An antibody Fv against a cupin barrel protein

The surface this antibody covers is mostly a stretch of beta strands, rich in aromatic side chains, with an arginine on an adjoining loop and a basic helix nearby. It belongs to a Cupin 2 conserved barrel domain-containing protein from Aureobasidium.

Target sequence: MAPKSRKEAEAEVRGWGFSHVFTWTDRPNAHYPPHTHAGVTTHLVLKGSLTLTYPDDPDPRKEQCHVGDRFDVDANKCHEVWIGPEGCTYVIGE

Starting design: VH: EVQLVESGGGLVQPGGSLRLSCAASGFTFTQGNVHWVRQAPGKGLEWVAVVTLTSGDTNYADSVKGRFTISADTSKNTAYLQMNSLRAEDTAVYYCSRNEKRYNYALIYWGQGTLVTVSS VL: DIQMTQSPSSLSASVGDRVTITCRASQDIDDDLAWYQQKPGKAPKLLIYSADDLYSGVPSRFSGSRSGTDFTLTISSLQPEDFATYYCQQFDPDRFRGTFGQGTKVEIK

The predicted pose of the binder on its target:
């Protein structure tokens, strides 16, 4: 089986029910301070890594995401992200 | 509505310096990337430089590396291109431009450009 | 550095014609290619992003496609307002730098 292409990964995320699907690559160590989005979003990691936390949870934990990991963020859920030292490429559905 | 306005262009002698500004409005200037793209008279587009606001990373075309510096001041919602050791081949209209994550690195927003002429 | 070889350098066509412009990347760039239209005295404007995705507000007669390192912009039925110069552009997120093709001038016959 050949490695999953960007197009294959985007088709997979569209198959999960997201109408707008795109791929993004962040630079090493990029930081997204705590923020929210109005709608549900999904993320599928294709390359590199990131660390995610939900700072408004009662006992917030940091969760690492690697290639093949999926994480979904509920509408209006506060979250914070740190991009790994090698950068991160991920597909976003919204 | 997103707007980008370049300023600072003009006539400068070879070896001189000039600083271009790109003032932005209608979006959050704390994320995403700012690019400079130039076009010499009668010629095609040339990508020049980028800065990312989420990590501060920059890069440059080989033709300008070591002479040009891109920067951003988020408190003023403005990006800059410091141009040193200018040469005749740097004569061009300079555009600032911006991408958004959902359109990958495609350049969505463009200013109207500012002309830099390097001539004795 | 990644070279984008755009062809043809110019073409003449009539209103209603199907127009095809190509770009070849010197190495694999995945789908990281955009197409722009530029009219004289104006800034470029985005037509296609990610190789084949139509930017908002761009007429559906514009389309993009990819085969390996070969990328194509197609105008299915040329209109008078499509007289312009077209550029492809790649941006490599890993090297964090971009390049444009040389441009294709579309002239109405």
């Amino acid at each position: 089986m050949a490695p999953k292409s960007r197009k294959e990964a985007e088709a997979e995320v569209r198959g999960w029910g997201f109408s707008h699907v795109f791929t993004w690559t962040d630079r090493p160590n990029a930081h997204y301070p705590p923020h929210t989005h109005a709608g549900v979003t999904t993320h599928l990691v294709l390359k590199g890594s990131l660390t995610l936390t939900y700072p408004d949870d009662p006992d917030p934990r940091k969760e690492q995401c690697h290639v093949g990991d999926r994480f979904d963020v509920d509408a209006n859920k506060c979250h914070e992200v740190w991009i790994g030292p090698e950068g991160c490429t991920y597909v976003i559905g919204e | 509505e997103v707007q980008l306005v370049e300023s600072g262009g003009g006539l400068v002698q070879p070896g001189g310096s000039l600083r271009l500004s790109c003032a932005a409005s209608g979006f959050t200037f704390t994320q995403g990337n700012v690019h400079w793209v130039r076009q010499a008279p009668g010629k095609g587009l040339e990508w020049v430089a980028v800065v990312t606001l989420t990590s501060g990373d920059t890069n440059y075309a080989d033709s300008v590396k070591g002479r040009f510096t891109i920067s951003a001041d988020t408190s003023k919602n403005t990006a800059y291109l410091q141009m040193n050791s200018l040469r005749a081949e740097d004569t061009a209209v300079y555009y600032c431009s911006r991408n958004e994550k959902r359109y990958n690195y495609a350049l969505i927003y463009w200013g109207q450009g500012t002309l830099v002429t390097v001539s004795s | 550095d990644i070279q984008m070889t755009q062809s043809p350098s110019s073409l003449s066509a009539s209103v209603g014609d199907r127009v095809t412009i190509t770009c070849r990347a010197s190495q694999d760039i995945d789908d990281d290619l955009a197409w722009y239209q530029q009219k004289p005295g104006k800034a470029p404007k985005l037509l296609i992003y990610s190789a084949d995705d139509l930017y908002s507000g761009v007429p559906s007669r514009f389309s993009g496609s990819r085969s390996g390192t070969d990328f194509t912009l197609t105008i299915s039925s040329l209109q008078p307002e499509d007289f312009a110069t077209y550029y492809c552009q790649q941006f490599d997120p890993d090297r964090f730098r971009g390049t444009f093709g040389q441009g294709t001038k579309v002239e109405i016959k």

Numbering runs sequentially along each chain, without an antibody numbering scheme. Binder residues are labelled heavy or light. Every structure and binding effect here is computed, and none is measured. We compare each variant with the working design, the best one so far.

1. We begin with heavy N104->R + light D32->L. Heavy N104, in CDR-H3, only grazes target R6, T23 and W24, while light D32, in CDR-L1, forms a salt bridge with R6. Computed binding goes down. The arginine reaches T23 but lies near R6, the leucine finds no lasting partner, and the antibody repositions. Charge repulsion and the missing bridge may both contribute, although other light aspartates now pair with R6.

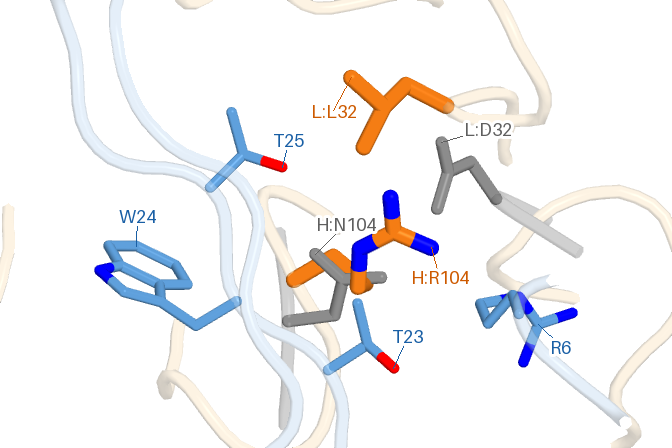
Heavy N104->R + light D32->L beside target R6, T23 and W24, with old side chains gray, new ones orange and target residues blue. The close-ups each come from a single predicted structure, whose polar contacts are dashed; some don't hold up in repeat predictions, and the text doesn't count them.

2. Next is heavy N104->P, at that same loosely engaged position. Computed binding goes up, and this becomes the working design. Proline rests against target F22 and W24, probably offering these rings a better nonpolar partner while stiffening the loop. Elsewhere, light D30 gains a salt bridge with target R6.

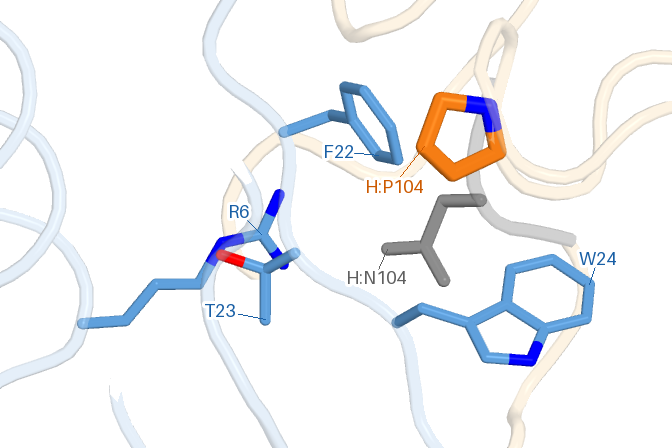
Heavy N104->P with target F22, T23 and W24.

3. Heavy K101->G removes a CDR-H3 side chain that lies against target W24, Y32 and Y90 and hydrogen-bonds to both tyrosines. Computed binding goes down sharply, and the complex can no longer be modelled reliably. Lysine appears to be an anchor, its hydrocarbon stem suiting the rings and its amino tip their hydroxyls.

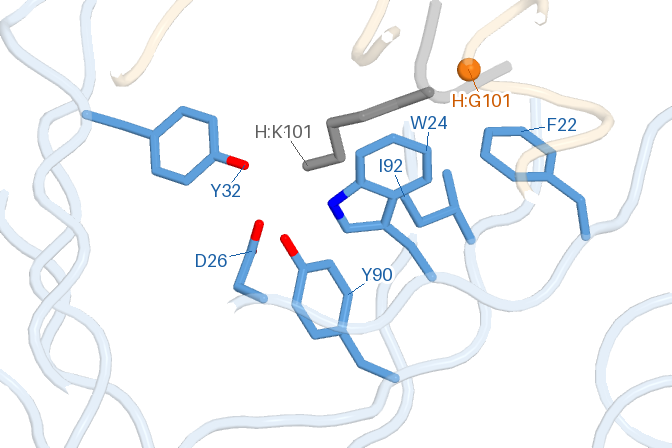
Heavy K101->G with target W24, Y32 and Y90.

4. Heavy D57->R + light F96->I changes two neighbours of target R27: the CDR-H2 aspartate forms a salt bridge with it, and the CDR-L3 phenylalanine leans against it. Computed binding goes down a long way. Neither replacement holds on to the target, and the antibody settles differently. Repulsion between arginines or loss of the ring could be responsible.

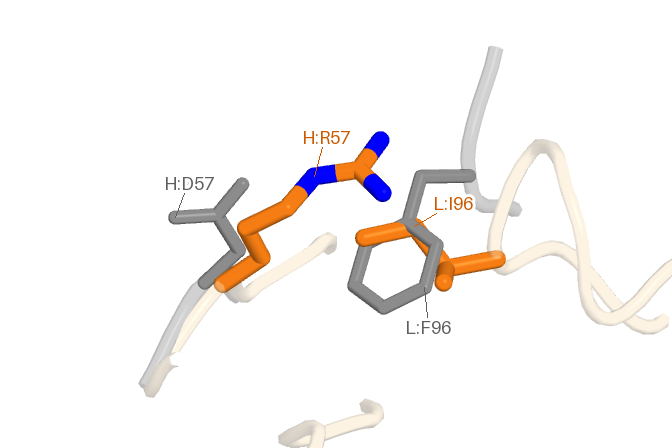
Heavy D57->R + light F96->I, with the old binder laid onto the new pose and no target residue near enough to draw.

5. In heavy P104->S + light F96->Y, we replace the proline against target F22 and W24 and the ring against target R27. Here computed binding goes down. Serine trades the aromatic contacts for a hydrogen bond to the target T23 backbone, while tyrosine still meets R27. The lost packing may matter, but this pair cannot separate the effects.

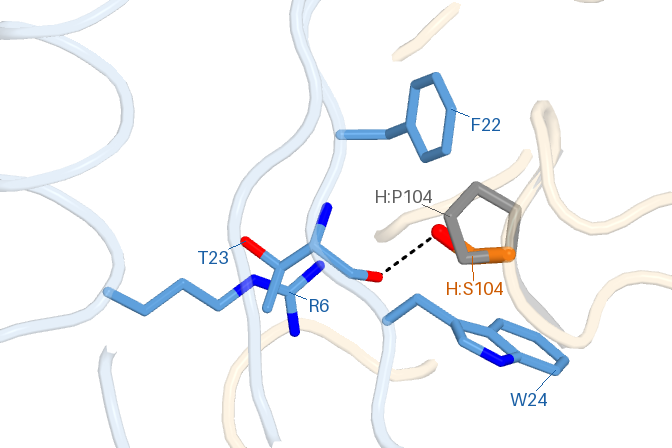
Heavy P104->S with target F22, T23 and W24.

6. Now consider heavy Y105->F + light F96->D. Heavy Y105, in CDR-H3, touches target W24 and hydrogen-bonds to the T25 backbone, and light F96 touches target R27. Computed binding goes down steeply, leaving no trustworthy model of the complex. A hydroxyl and an aromatic ring disappear together, so either could explain it.

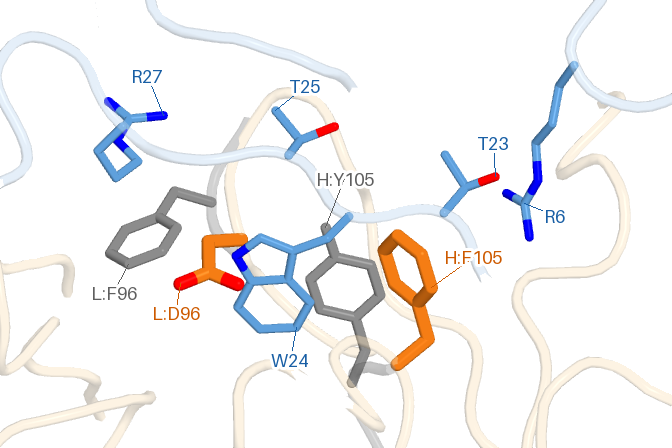
Heavy Y105->F + light F96->D, laid onto the earlier design's pose, with target W24, T25 and R27.

7. Heavy K101->L puts a branched hydrocarbon where lysine meets target W24, Y32 and Y90. With it, computed binding goes down. Leucine keeps contact with W24 and Y32 but loses Y90 and the hydrogen bonds. Nonpolar bulk seems to do part of the job, with reach and a polar tip needed for the rest.

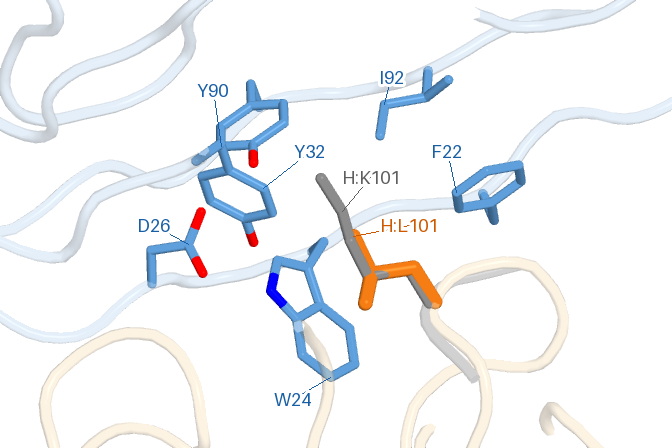
Heavy K101->L with target W24, Y32 and Y90.

8. Heavy D57->S takes away the carboxylate paired with target R27. Computed binding stays about level, and the working design keeps aspartate. Serine still touches R27, suggesting that the salt bridge adds little, perhaps because water competes for it.

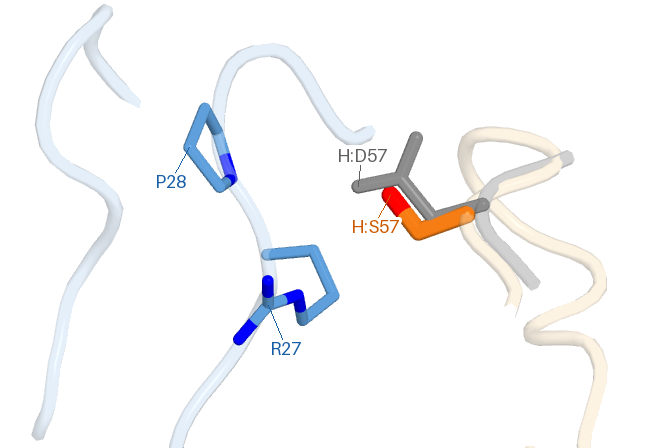
Heavy D57->S with target R27 and P28.

9. Light D30->W replaces a CDR-L1 residue that touches target R6 and forms a salt bridge with it. Computed binding goes down. Tryptophan lies against R6 and K7, and the bridge from light D31 to target K7 also disappears. A bulky ring may simply fit poorly against this charged helix.

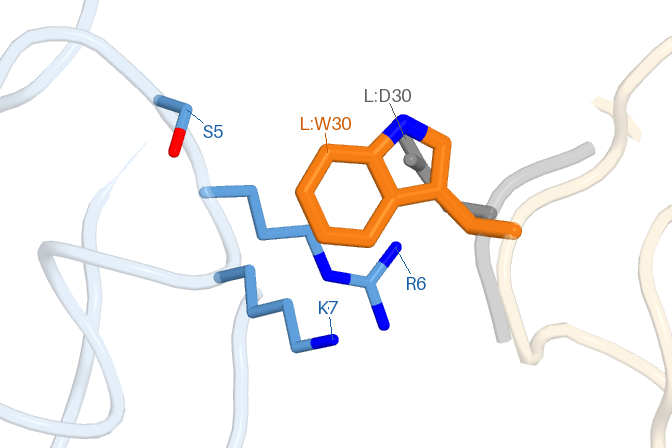
Light D30->W with target R6 and K7.

10. Heavy S55->Y enlarges a CDR-H2 residue that touches target A30. The effect is large: computed binding goes down. Tyrosine reaches target D26, R27, A30 and Y32, hydrogen-bonding to D26 and the R27 backbone. But heavy T54 loses its backbone hydrogen bond with target H31, and heavy K101 loses its packing with Y32. The new contacts apparently displace more valuable ones.

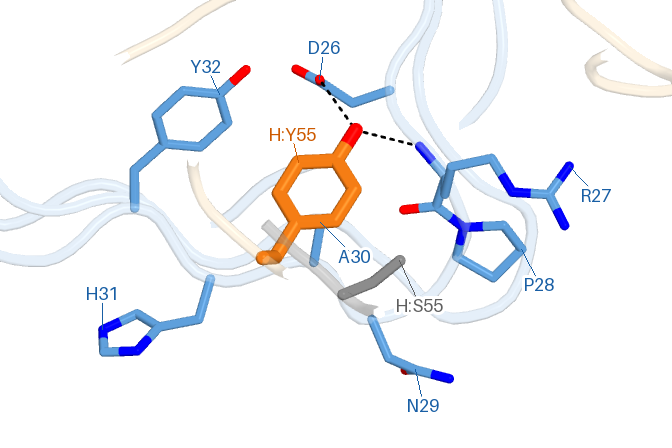
Heavy S55->Y with target D26, R27, A30 and Y32.

11. Light F96->Y, now alone, adds a hydroxyl to the ring beside target R27. Computed binding goes down. Tyrosine still touches R27, so the contacts offer no explanation. This mutation could, however, account for the decline in variant 5, leaving the serine's role open.

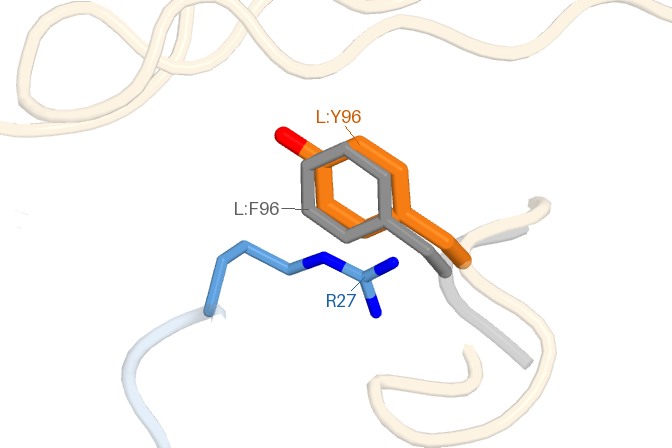
Light F96->Y with target R27.

12. Light D30->N neutralizes the aspartate paired with target R6. Computed binding is essentially unchanged, so we keep aspartate. Asparagine stays against R6 without a salt bridge, and the bridge from light D31 to target K7 goes too. Tryptophan's cost therefore probably comes more from size than from lost charge.

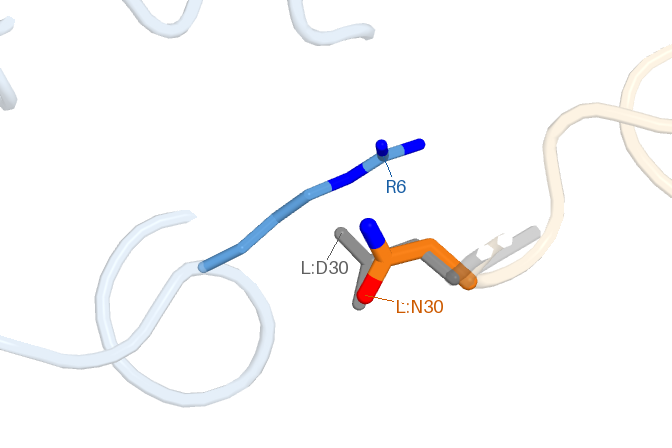
Light D30->N with target R6.

13. Then comes heavy N33->L + heavy S55->T. Heavy N33, in CDR-H1, just brushes target W24, and heavy S55 touches target A30. Computed binding goes down. Leucine meets W24 and threonine keeps A30, but the backbone bond between heavy T54 and target H31 is lost again. That echoes variant 10 and hints at crowding around heavy position 55, though leucine may share responsibility.

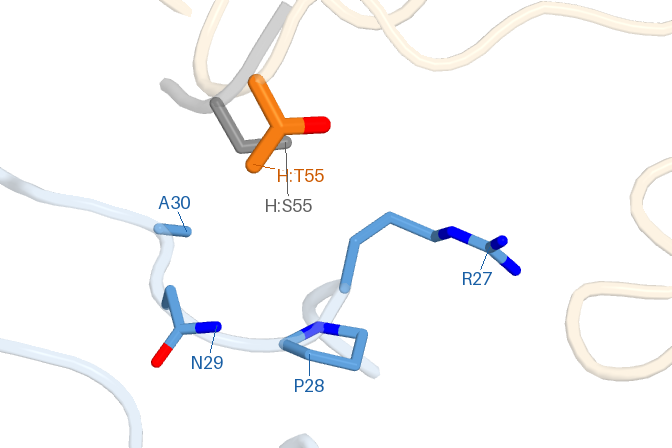
Heavy S55->T with target N29 and A30.

14. Heavy K101->T + light Y49->L changes the lysine among target W24, Y32 and Y90, and a framework tyrosine touching target H20. Computed binding goes down heavily, and the antibody's placement becomes uncertain. Threonine's short reach fits the earlier losses at heavy position 101, but the framework mutation's share is unknown.

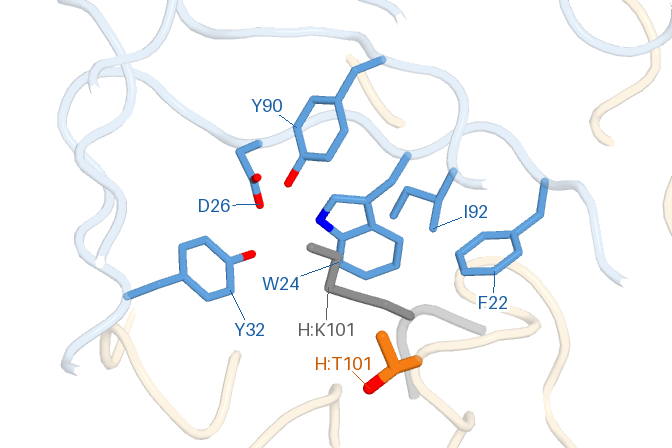
Heavy K101->T with target W24, Y32 and Y90.

15. Heavy N33->W + heavy T52->S replaces the asparagine that skims target W24 and a CDR-H2 threonine that contacts target R27. Computed binding goes up, and both mutations enter the working design. Tryptophan settles against W24, serine eases away from R27, and heavy K101 gains contact with target I92. Aromatic packing is a plausible reason, with serine perhaps making room, but neither mutation is tested alone.

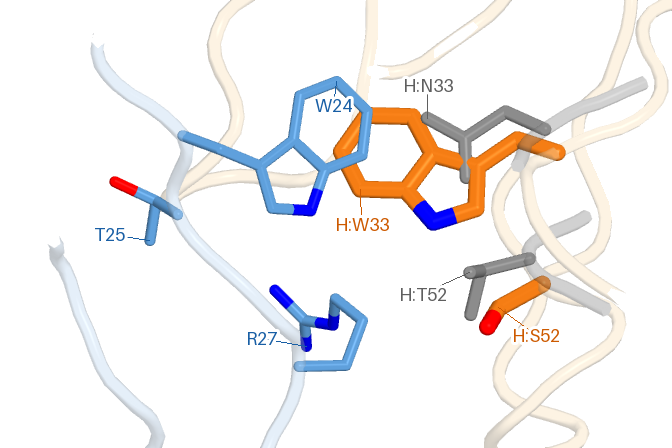
Heavy N33->W + heavy T52->S with target W24 and R27.

16. Heavy R102->G removes a CDR-H3 side chain that touches target H20 and F22 and forms a salt bridge with E94. Computed binding holds roughly steady, and arginine stays. Glycine preserves the backbone hydrogen bond to H20, while heavy K101 gains a bridge with target D26. The side chain seems dispensable, or its loss is offset.

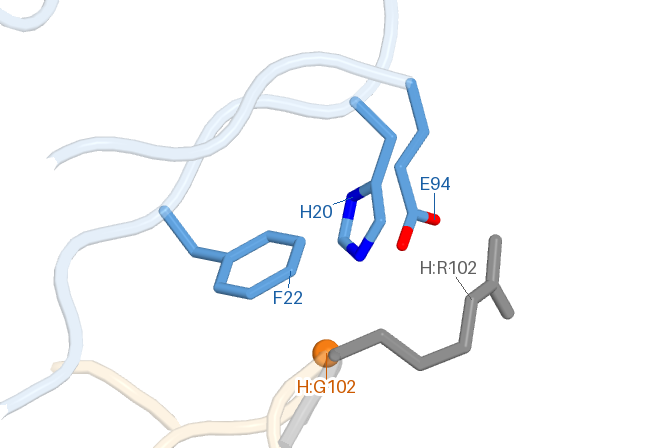
Heavy R102->G with target H20, F22 and E94.

The best design overall is variant 15, carrying heavy N33->W + heavy T52->S + heavy N104->P. Its predicted binding is far better than at the start, and its interface is confidently modelled.

Final design: VH: EVQLVESGGGLVQPGGSLRLSCAASGFTFTQGWVHWVRQAPGKGLEWVAVVSLTSGDTNYADSVKGRFTISADTSKNTAYLQMNSLRAEDTAVYYCSRNEKRYPYALIYWGQGTLVTVSS VL: DIQMTQSPSSLSASVGDRVTITCRASQDIDDDLAWYQQKPGKAPKLLIYSADDLYSGVPSRFSGSRSGTDFTLTISSLQPEDFATYYCQQFDPDRFRGTFGQGTKVEIK

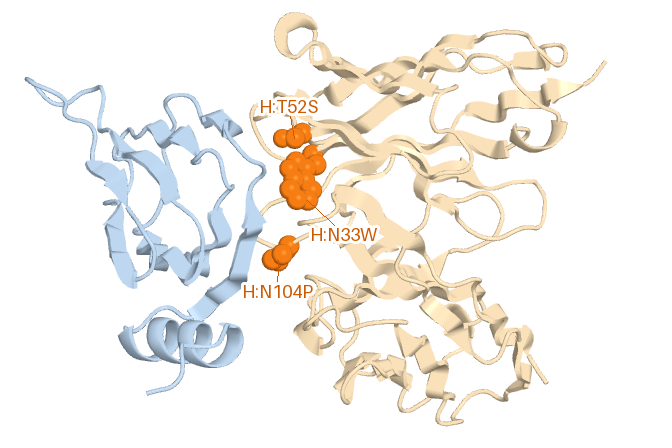
The final complex, with the target pale blue, the binder pale orange and side chains that differ from the start as orange spheres.

What does this target want? The predictions favor a binder centred on its aromatic patch of F22, W24, Y32 and Y90. Heavy K101 supplies a long side chain with a hydrogen-bonding tip, and heavy P104 a compact nonpolar ring. Heavy W33, together with heavy S52, is favored, and heavy Y105 is worth keeping, although its evidence comes from a paired mutation.

Around that centre, the predictions favor phenylalanine at light 96 against target R27, and a small residue at heavy 55 that lets heavy T54 bond to the target H31 backbone. The charges at heavy 57, heavy 102 and light 30 each appear optional. They argue against shortening heavy K101, adding bulk at heavy 55 or light 30 and, more tentatively, placing positive charge near target R6 or R27.